Designing a minibinder for a response regulator receiver protein

This site on a Chloroflexota response regulator receiver protein mixes greasy side chains with charged ones. A binder must cover the former without stranding the latter away from water. Every structure and outcome here is a computational prediction, not an assay result.

Target sequence: MKDLCRGYILVVEEDHDLGRLFEAVLTIDGYHVTVTHHIYEAHRILSQREPDLIIFDWSLHNAAGYVWVDELRTTAHTAHIPILLVCGMQPPRSIYEMLASAGVPIIEKPFDLIAFNRCVAALIQPRARAIGA

Starting binder, a 92-residue minibinder: MSKSKEEKREEVRKIAKRIIKKFFKELREKAKKEDPEDREKVDKIVDEMEKELEKINSENKLIIFAGLVSSLKNSNLSPREQAEIALSYLIA

Here is the predicted structure of the unmutated complex.
Amino acid sequence: MKDLCRGYILVVEEDHDLGRLFEAVLTIDGYHVTVTHHIYEAHRILSQREPDLIIFDWSLHNAAGYVWVDELRTTAHTAHIPILLVCGMQPPRSIYEMLASAGVPIIEKPFDLIAFNRCVAALIQPRARAIGA
Amino acid sequence: MSKSKEEKREEVRKIAKRIIKKFFKELREKAKKEDPEDREKVDKIVDEMEKELEKINSENKLIIFAGLVSSLKNSNLSPREQAEIALSYLIA
């Protein structure tokens, strides 16, 4: 079962059911998935294991997520890990520009499953090849 | 092999439907705090959405709709507005 893993994904999602949905969808596509429901829990996982991608489902009404993304990018241990932000509303222009400068693509809900899977695969592929050296 | 993958796809559909049904239940509960007219309208819309949901087997449509309702429940929209938007998306 572990011999054909396409990569390791950390999902940070406050909604437990939606987190299980992300896990189920990504597992079908061949990824190993760890789901966390709080930023502090995500920090603990990151100290133990480096994922190939962080998927962060974020409410634009709470600034803590932007602070966390900035923290990840300014911390040497996590700065290189790709991050995909999932959000429910178009982010304000200033937030979009900040995330773009941090190299963090955004997918808005609702999203097409095919588009979601394509985005995940694109973000992981450069890391997988870098590991194979 | 192929059966295990289909079991996983069925689980995805079940989770998505659970998310959607939970949203319907929460809309009815939130609507109880509204004017009787808005409450009645929300109940009618949810009844219609429940009927439409039973017709959907497409994994992709269910995931799209689960994402939409997740976004709506975290918005500043009233229960009636959430119900109207969700229904319009579901029947489009």

Each variant is compared with the parent sequence, the best design so far, which stays unchanged unless stated. Replacements are always in the binder, mostly in helices 1 and 3, and the residues they contact are always the target's.

1. Q: Leucine goes in place of Lys8, which rests on the target's Ile28, and arginine in place of Gly67, which grazes Lys109 and Pro110. Is the prediction stronger binding, weaker binding or no change? A: Much weaker. No reliable complex emerges. A long, charged arginine may fit poorly beside Lys109, but neither replacement is tested alone.

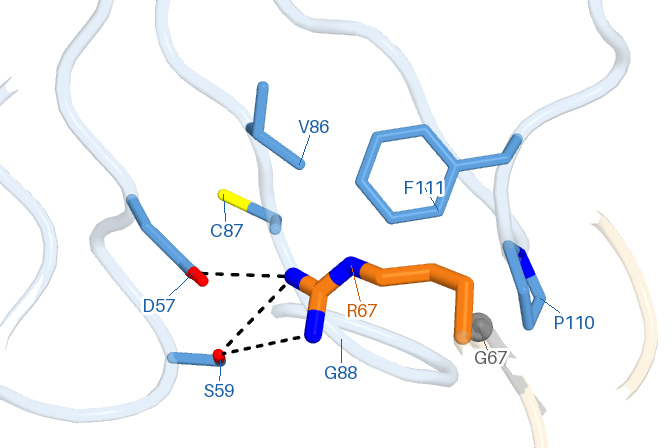
Arginine in place of Gly67 near the target's Asp57, Pro110 and Phe111, with the old side chain gray, the new one orange and target residues blue. In every panel, a dashed line is a polar contact in that particular model; the text goes by what most predictions agree on, which may be fewer bonds.

2. Q: With proline in place of Ile15, which lies against Arg20 and Leu21, and arginine in place of Gly67, is modelled binding tighter or looser? A: Far looser, again without a dependable arrangement. Arg67 is common to both variants, though proline could also distort helix 1.

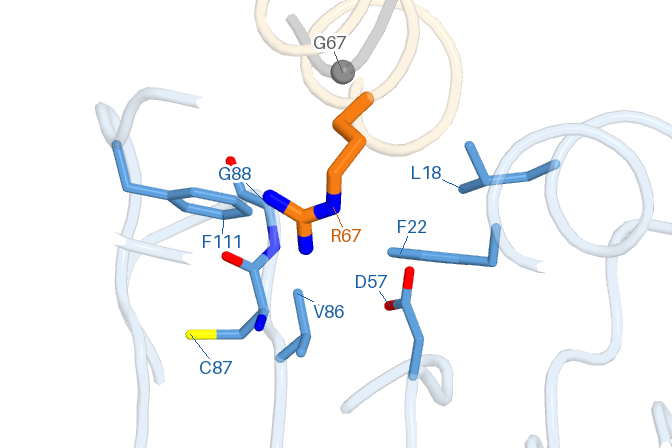
Arginine in place of Gly67, with the target's Leu18, Phe22, Asp57 and Phe111.

3. Q: Valine goes in place of Ile15, over Arg20 and Leu21, and alanine in place of Leu68, over Pro110. Is complex formation predicted to be favored or disfavored? A: Strongly disfavored, with no trustworthy placement. Both side chains shrink, probably sacrificing hydrophobic contact from both helices.

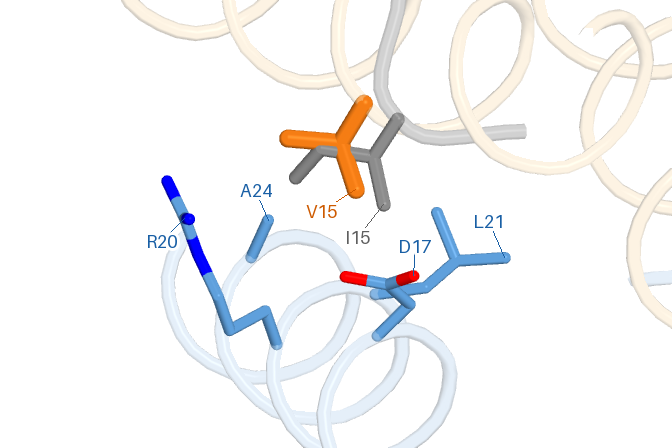
Valine in place of Ile15, with the target's Asp17, Arg20, Leu21 and Ala24.

4. Q: Say we put methionine in place of Ile19, which touches Asp17, Leu18 and Leu21, and leucine in place of Ile63, which touches Leu113. Predicted gain, loss or no real change? A: No real change. Met19 gives up Leu21, while Leu63 picks it up and keeps Leu113. The hydrophobic coverage seems merely redistributed.

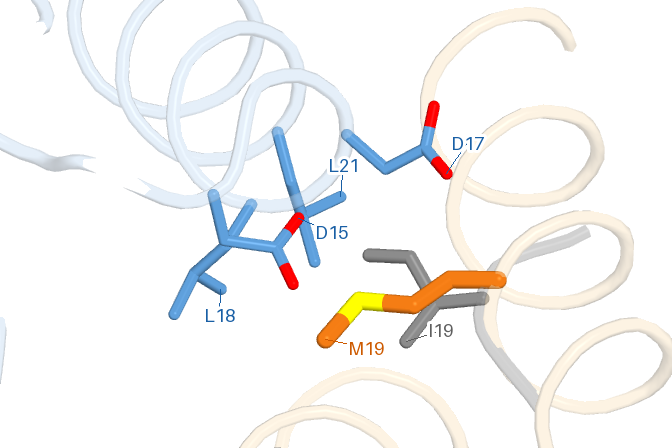
Methionine in place of Ile19, with the target's Asp17, Leu18 and Leu21.

5. Q: Consider tryptophan in place of Arg18, which forms a salt bridge with Asp17 but sits near the like-charged Arg20, and methionine in place of Tyr89, which leans on Pro110 from helix 4. Computed gain, loss or wash? A: Loss. Trp18 touches Asp17 without pairing its charge, and the methionine has no lasting contact. The binder's Ser70 also switches its hydrogen bond from Lys109 to Asp15. Any of these could contribute.

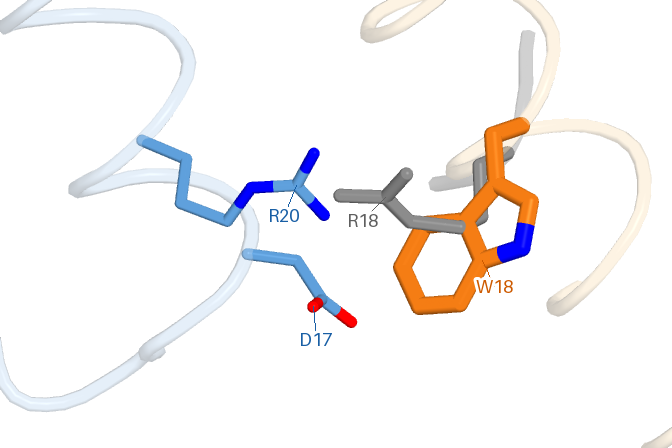
Tryptophan in place of Arg18, with the target's Asp17 and Arg20.

6. Q: Leucine goes in place of Ile64, which meets Pro110 and Asp112, and aspartate in place of Asn74, which has no stable contact. Is binding expected to be worse? A: No, better, and this variant becomes the parent sequence. Leu64 retains Pro110, Asp74 hydrogen-bonds to Ser59, and the binder's Ser71 settles against Lys109. A carboxylate is a good acceptor for a serine hydroxyl, although the leucine may share the credit.

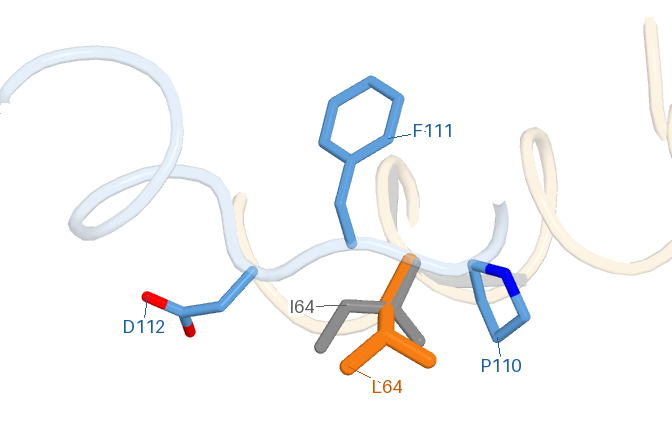
Leucine in place of Ile64, with the target's Pro110, Phe111 and Asp112.

7. Q: Leu64 and Leu68 both cover Pro110. With serine in place of Leu64 and methionine in place of Leu68, is predicted binding stronger, weaker or unchanged? A: Weaker. Met68 stays on Pro110, but Ser64 leaves it and hydrogen-bonds to the Phe111 backbone, while the binder's Ser70 loses its bond to Lys109. The new bond apparently cannot repay these losses.

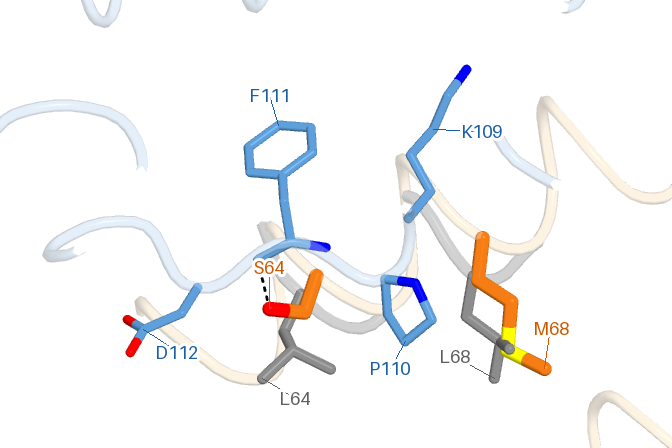
Serine in place of Leu64 and methionine in place of Leu68, with the target's Lys109, Pro110 and Phe111.

8. Q: Lysine goes in place of Ile63, against Leu113, and aspartate in place of Leu68, against Pro110. Does the modelled binder hold more tightly or more loosely? A: Much more loosely, and no convincing complex forms. Both replacements bring charge to nonpolar patches, where shedding water is likely to be costly.

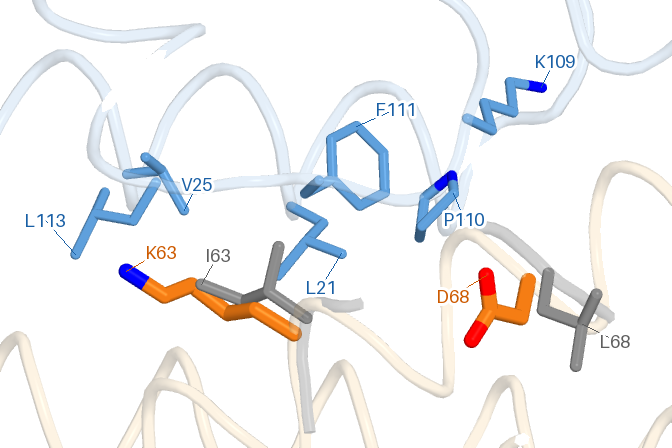
Lysine in place of Ile63 and aspartate in place of Leu68, with the target's Leu21, Pro110 and Leu113.

9. Q: Arginine goes in place of Lys5, which touches Ile28, and isoleucine in place of Lys22, a salt-bridge partner of Asp17. Is the computed complex favored or disfavored? A: Neither. Arg5 hydrogen-bonds to the Ile28 backbone, and Ile22 only brushes Asp17. Either the bridge matters little or the new bond offsets its loss.

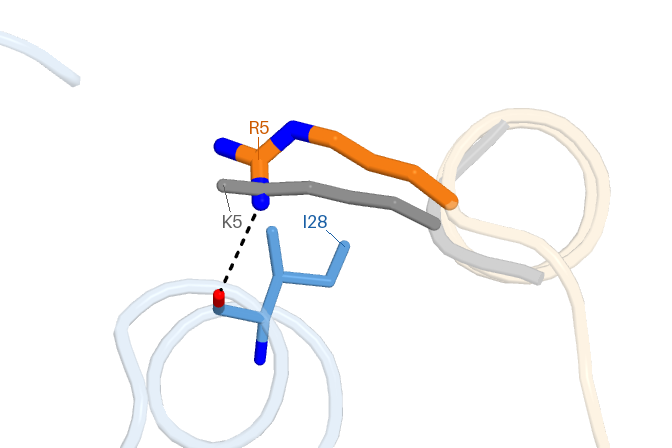
Arginine in place of Lys5, with the target's Ile28.

10. Q: Say we put aspartate in place of Asn60, which hydrogen-bonds to Asp112 and the Leu113 backbone, and glycine in place of Ser71, which bonds to the Met89 backbone and touches Lys109. Predicted gain, loss or no real change? A: No real change. Both new residues make only glancing contact, suggesting that those hydrogen bonds add little over bonds to water.

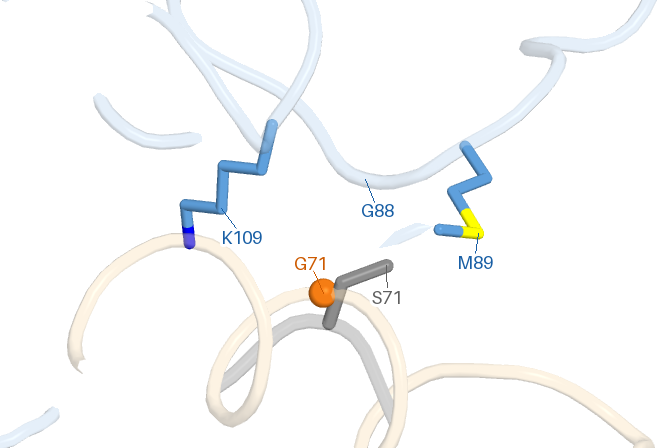
Glycine in place of Ser71, with the target's Gly88, Met89 and Lys109.

11. Q: Consider asparagine in place of Arg18, here close to the like-charged Arg20, and aspartate in place of Glu59, which lies on Leu113. Computed gain, loss or wash? A: A large loss. Neither shorter side chain keeps a contact, and the binder's Ile63 also leaves Leu113. Lost reach may outweigh any relief of repulsion.

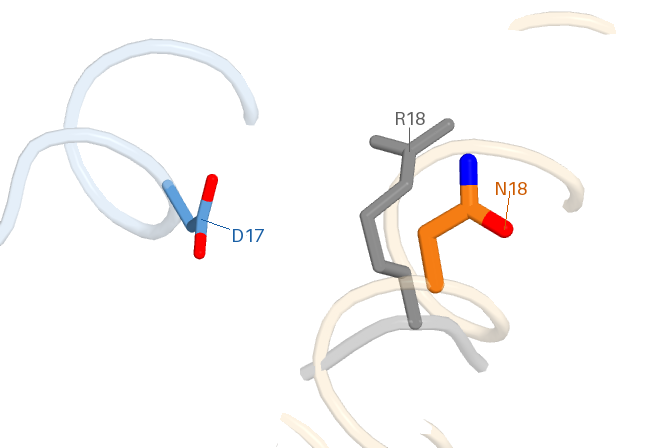
Asparagine in place of Arg18, with the target's Asp17.

12. Q: Methionine goes in place of Ile15, over Arg20 and Leu21, and phenylalanine in place of Ser70, which hydrogen-bonds to Lys109. Is binding expected to be worse? A: No, about equal. Met15 covers Leu21 and Ala24, and Phe70 meets Asp15, Leu18 and Lys109. Added packing may balance the loss of the hydrogen bond and of a salt bridge from the binder's Lys73 to Asp15.

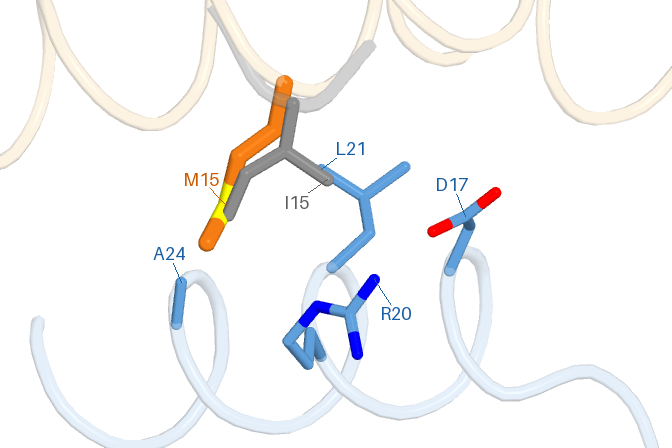
Methionine in place of Ile15, with the target's Arg20, Leu21 and Ala24.

13. Q: Serine goes in place of Met1, a loop residue with no lasting contact, and phenylalanine in place of Gly67, which skims Lys109 and Pro110. Is predicted binding stronger, weaker or unchanged? A: Stronger, and both replacements enter the parent sequence. Ser1 remains uninvolved, while Phe67 nestles among Leu18, Leu21, Phe22, Lys109 and Phe111. The ring probably fills a hydrophobic hollow that glycine leaves empty and that would ill suit arginine's charge.

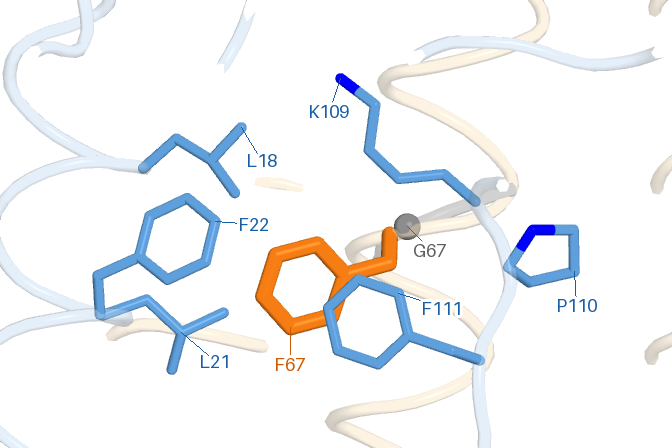
Phenylalanine in place of Gly67, with the target's Leu18, Leu21, Phe22 and Phe111.

14. Q: With methionine in place of Phe67, in that hollow, and aspartate in place of Ser71, which contacts Lys109 and the Met89 backbone, is modelled binding tighter or looser? A: Far looser. Met67 keeps Phe22 and Phe111 but misses Leu18 and Leu21. Asp71 gains a salt bridge with Lys109, yet the backbone bond disappears, as does the bond from the binder's Ser70 to Lys109. Poorer filling, a confined charge or both could be responsible.

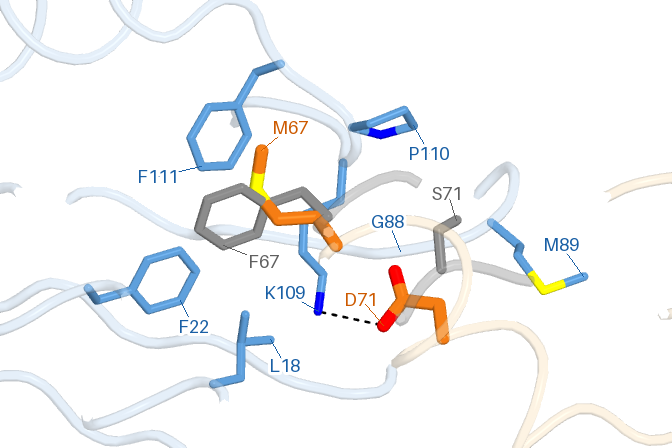
Methionine in place of Phe67 and aspartate in place of Ser71, with the target's Leu18, Phe22 and Lys109.

15. Q: Tyrosine goes in place of Lys5, now just grazing Ile28, and arginine in place of Ala16, which grazes Leu21. Is complex formation predicted to be favored or disfavored? A: Strongly disfavored. Tyr5 lies on Ile28 and Arg16 hardly meets Leu21, which does not explain the drop. Elsewhere, the binder's Phe67 and Ser70 lose contacts with Lys109, and its Ile19 leaves Leu18, so added bulk may shift the whole binder.

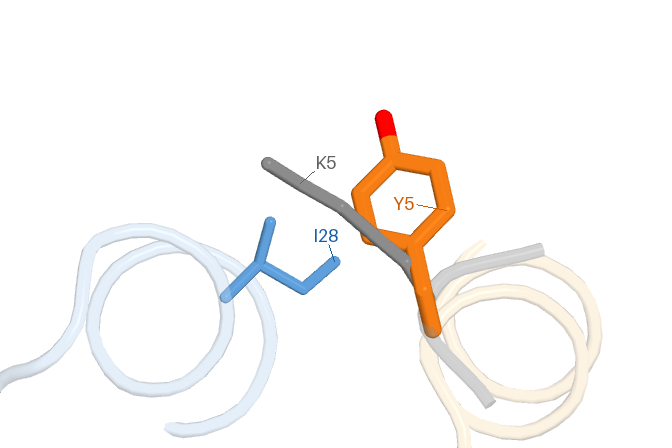
Tyrosine in place of Lys5, with the target's Ile28.

16. Q: Say we put leucine in place of Lys8, on Ile28, and serine in place of Ala16, at the edge of Leu21. Predicted gain, loss or no real change? A: Gain, giving a new parent sequence. Leu8 spans Thr27 and Ile28, while Ser16 still only brushes Leu21. The binder's Glu11 gains a salt bridge with Arg20, and its Val12 reaches Leu21. Helix 1 seems better seated, through either replacement or both. Leu8 is evidently tolerated, casting more suspicion on Arg67 in variant 1.

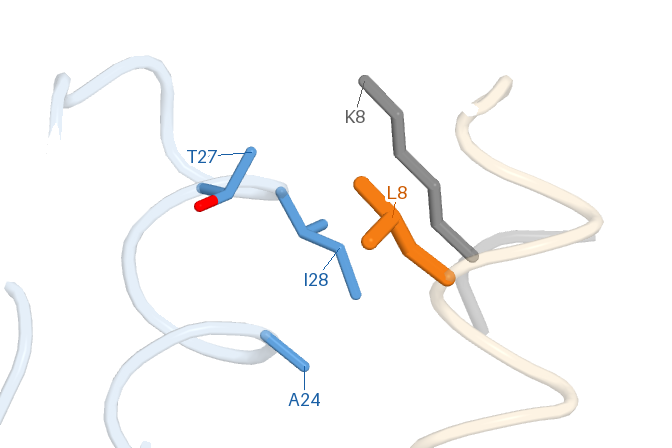
Leucine in place of Lys8, with the target's Ala24, Thr27 and Ile28.

17. Q: Consider glutamine in place of Leu8, over Thr27 and Ile28, and threonine in place of Asp74, which hydrogen-bonds to Ser59. Computed gain, loss or wash? A: Loss. Gln8 keeps only Ile28, and Thr74 has no stable contact. Both undo contacts that arrived with earlier gains, so either may matter.

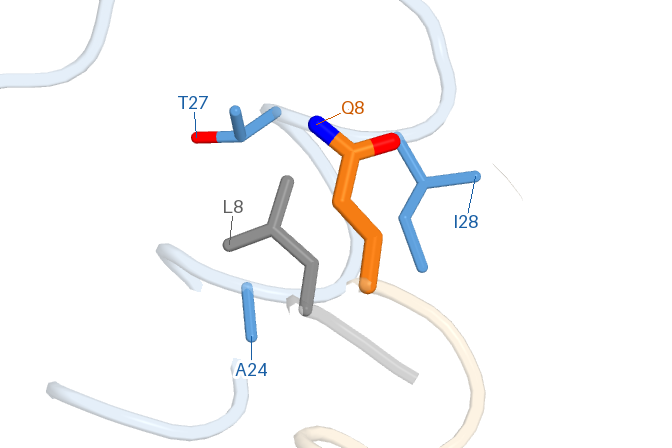
Glutamine in place of Leu8, with the target's Thr27 and Ile28.

The overall best is variant 16, which carries Ser1, Leu8, Ser16, Leu64, Phe67 and Asp74. It is predicted to bind far better than the start, with a confidently modelled interface.

Final sequence: SSKSKEELREEVRKISKRIIKKFFKELREKAKKEDPEDREKVDKIVDEMEKELEKINSENKLILFAFLVSSLKDSNLSPREQAEIALSYLIA

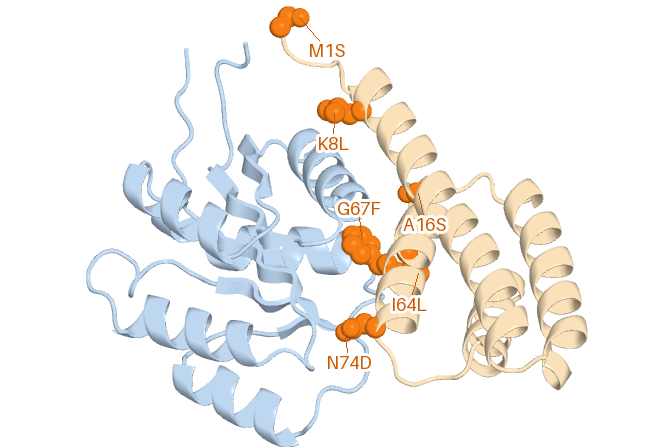
The final complex, with the target pale blue, the binder pale orange and side chains that differ from the start as orange spheres.

Although the replacements come in pairs, the predictions favor a consistent chemistry. Helix 3 of the binder supplies an aromatic ring at 67 for the hollow lined by the target's Leu18, Leu21, Phe22 and Phe111, plus leucines at 64 and 68 over Pro110. Helix 1 supplies leucine at 8 for Thr27 and Ile28, valine at 12 and sizeable hydrophobes at 15 and 19 along the helix bearing Leu18 and Leu21.

At the rim, the predictions favor the binder's Asp74 facing Ser59, Arg18 facing Asp17 and Glu11 facing Arg20, with small, uncharged residues at 16 and 71. They argue against charge at binder positions 63, 67 and 68, proline at 15, and shortening the side chains at 15, 18, 59, 64 and 68.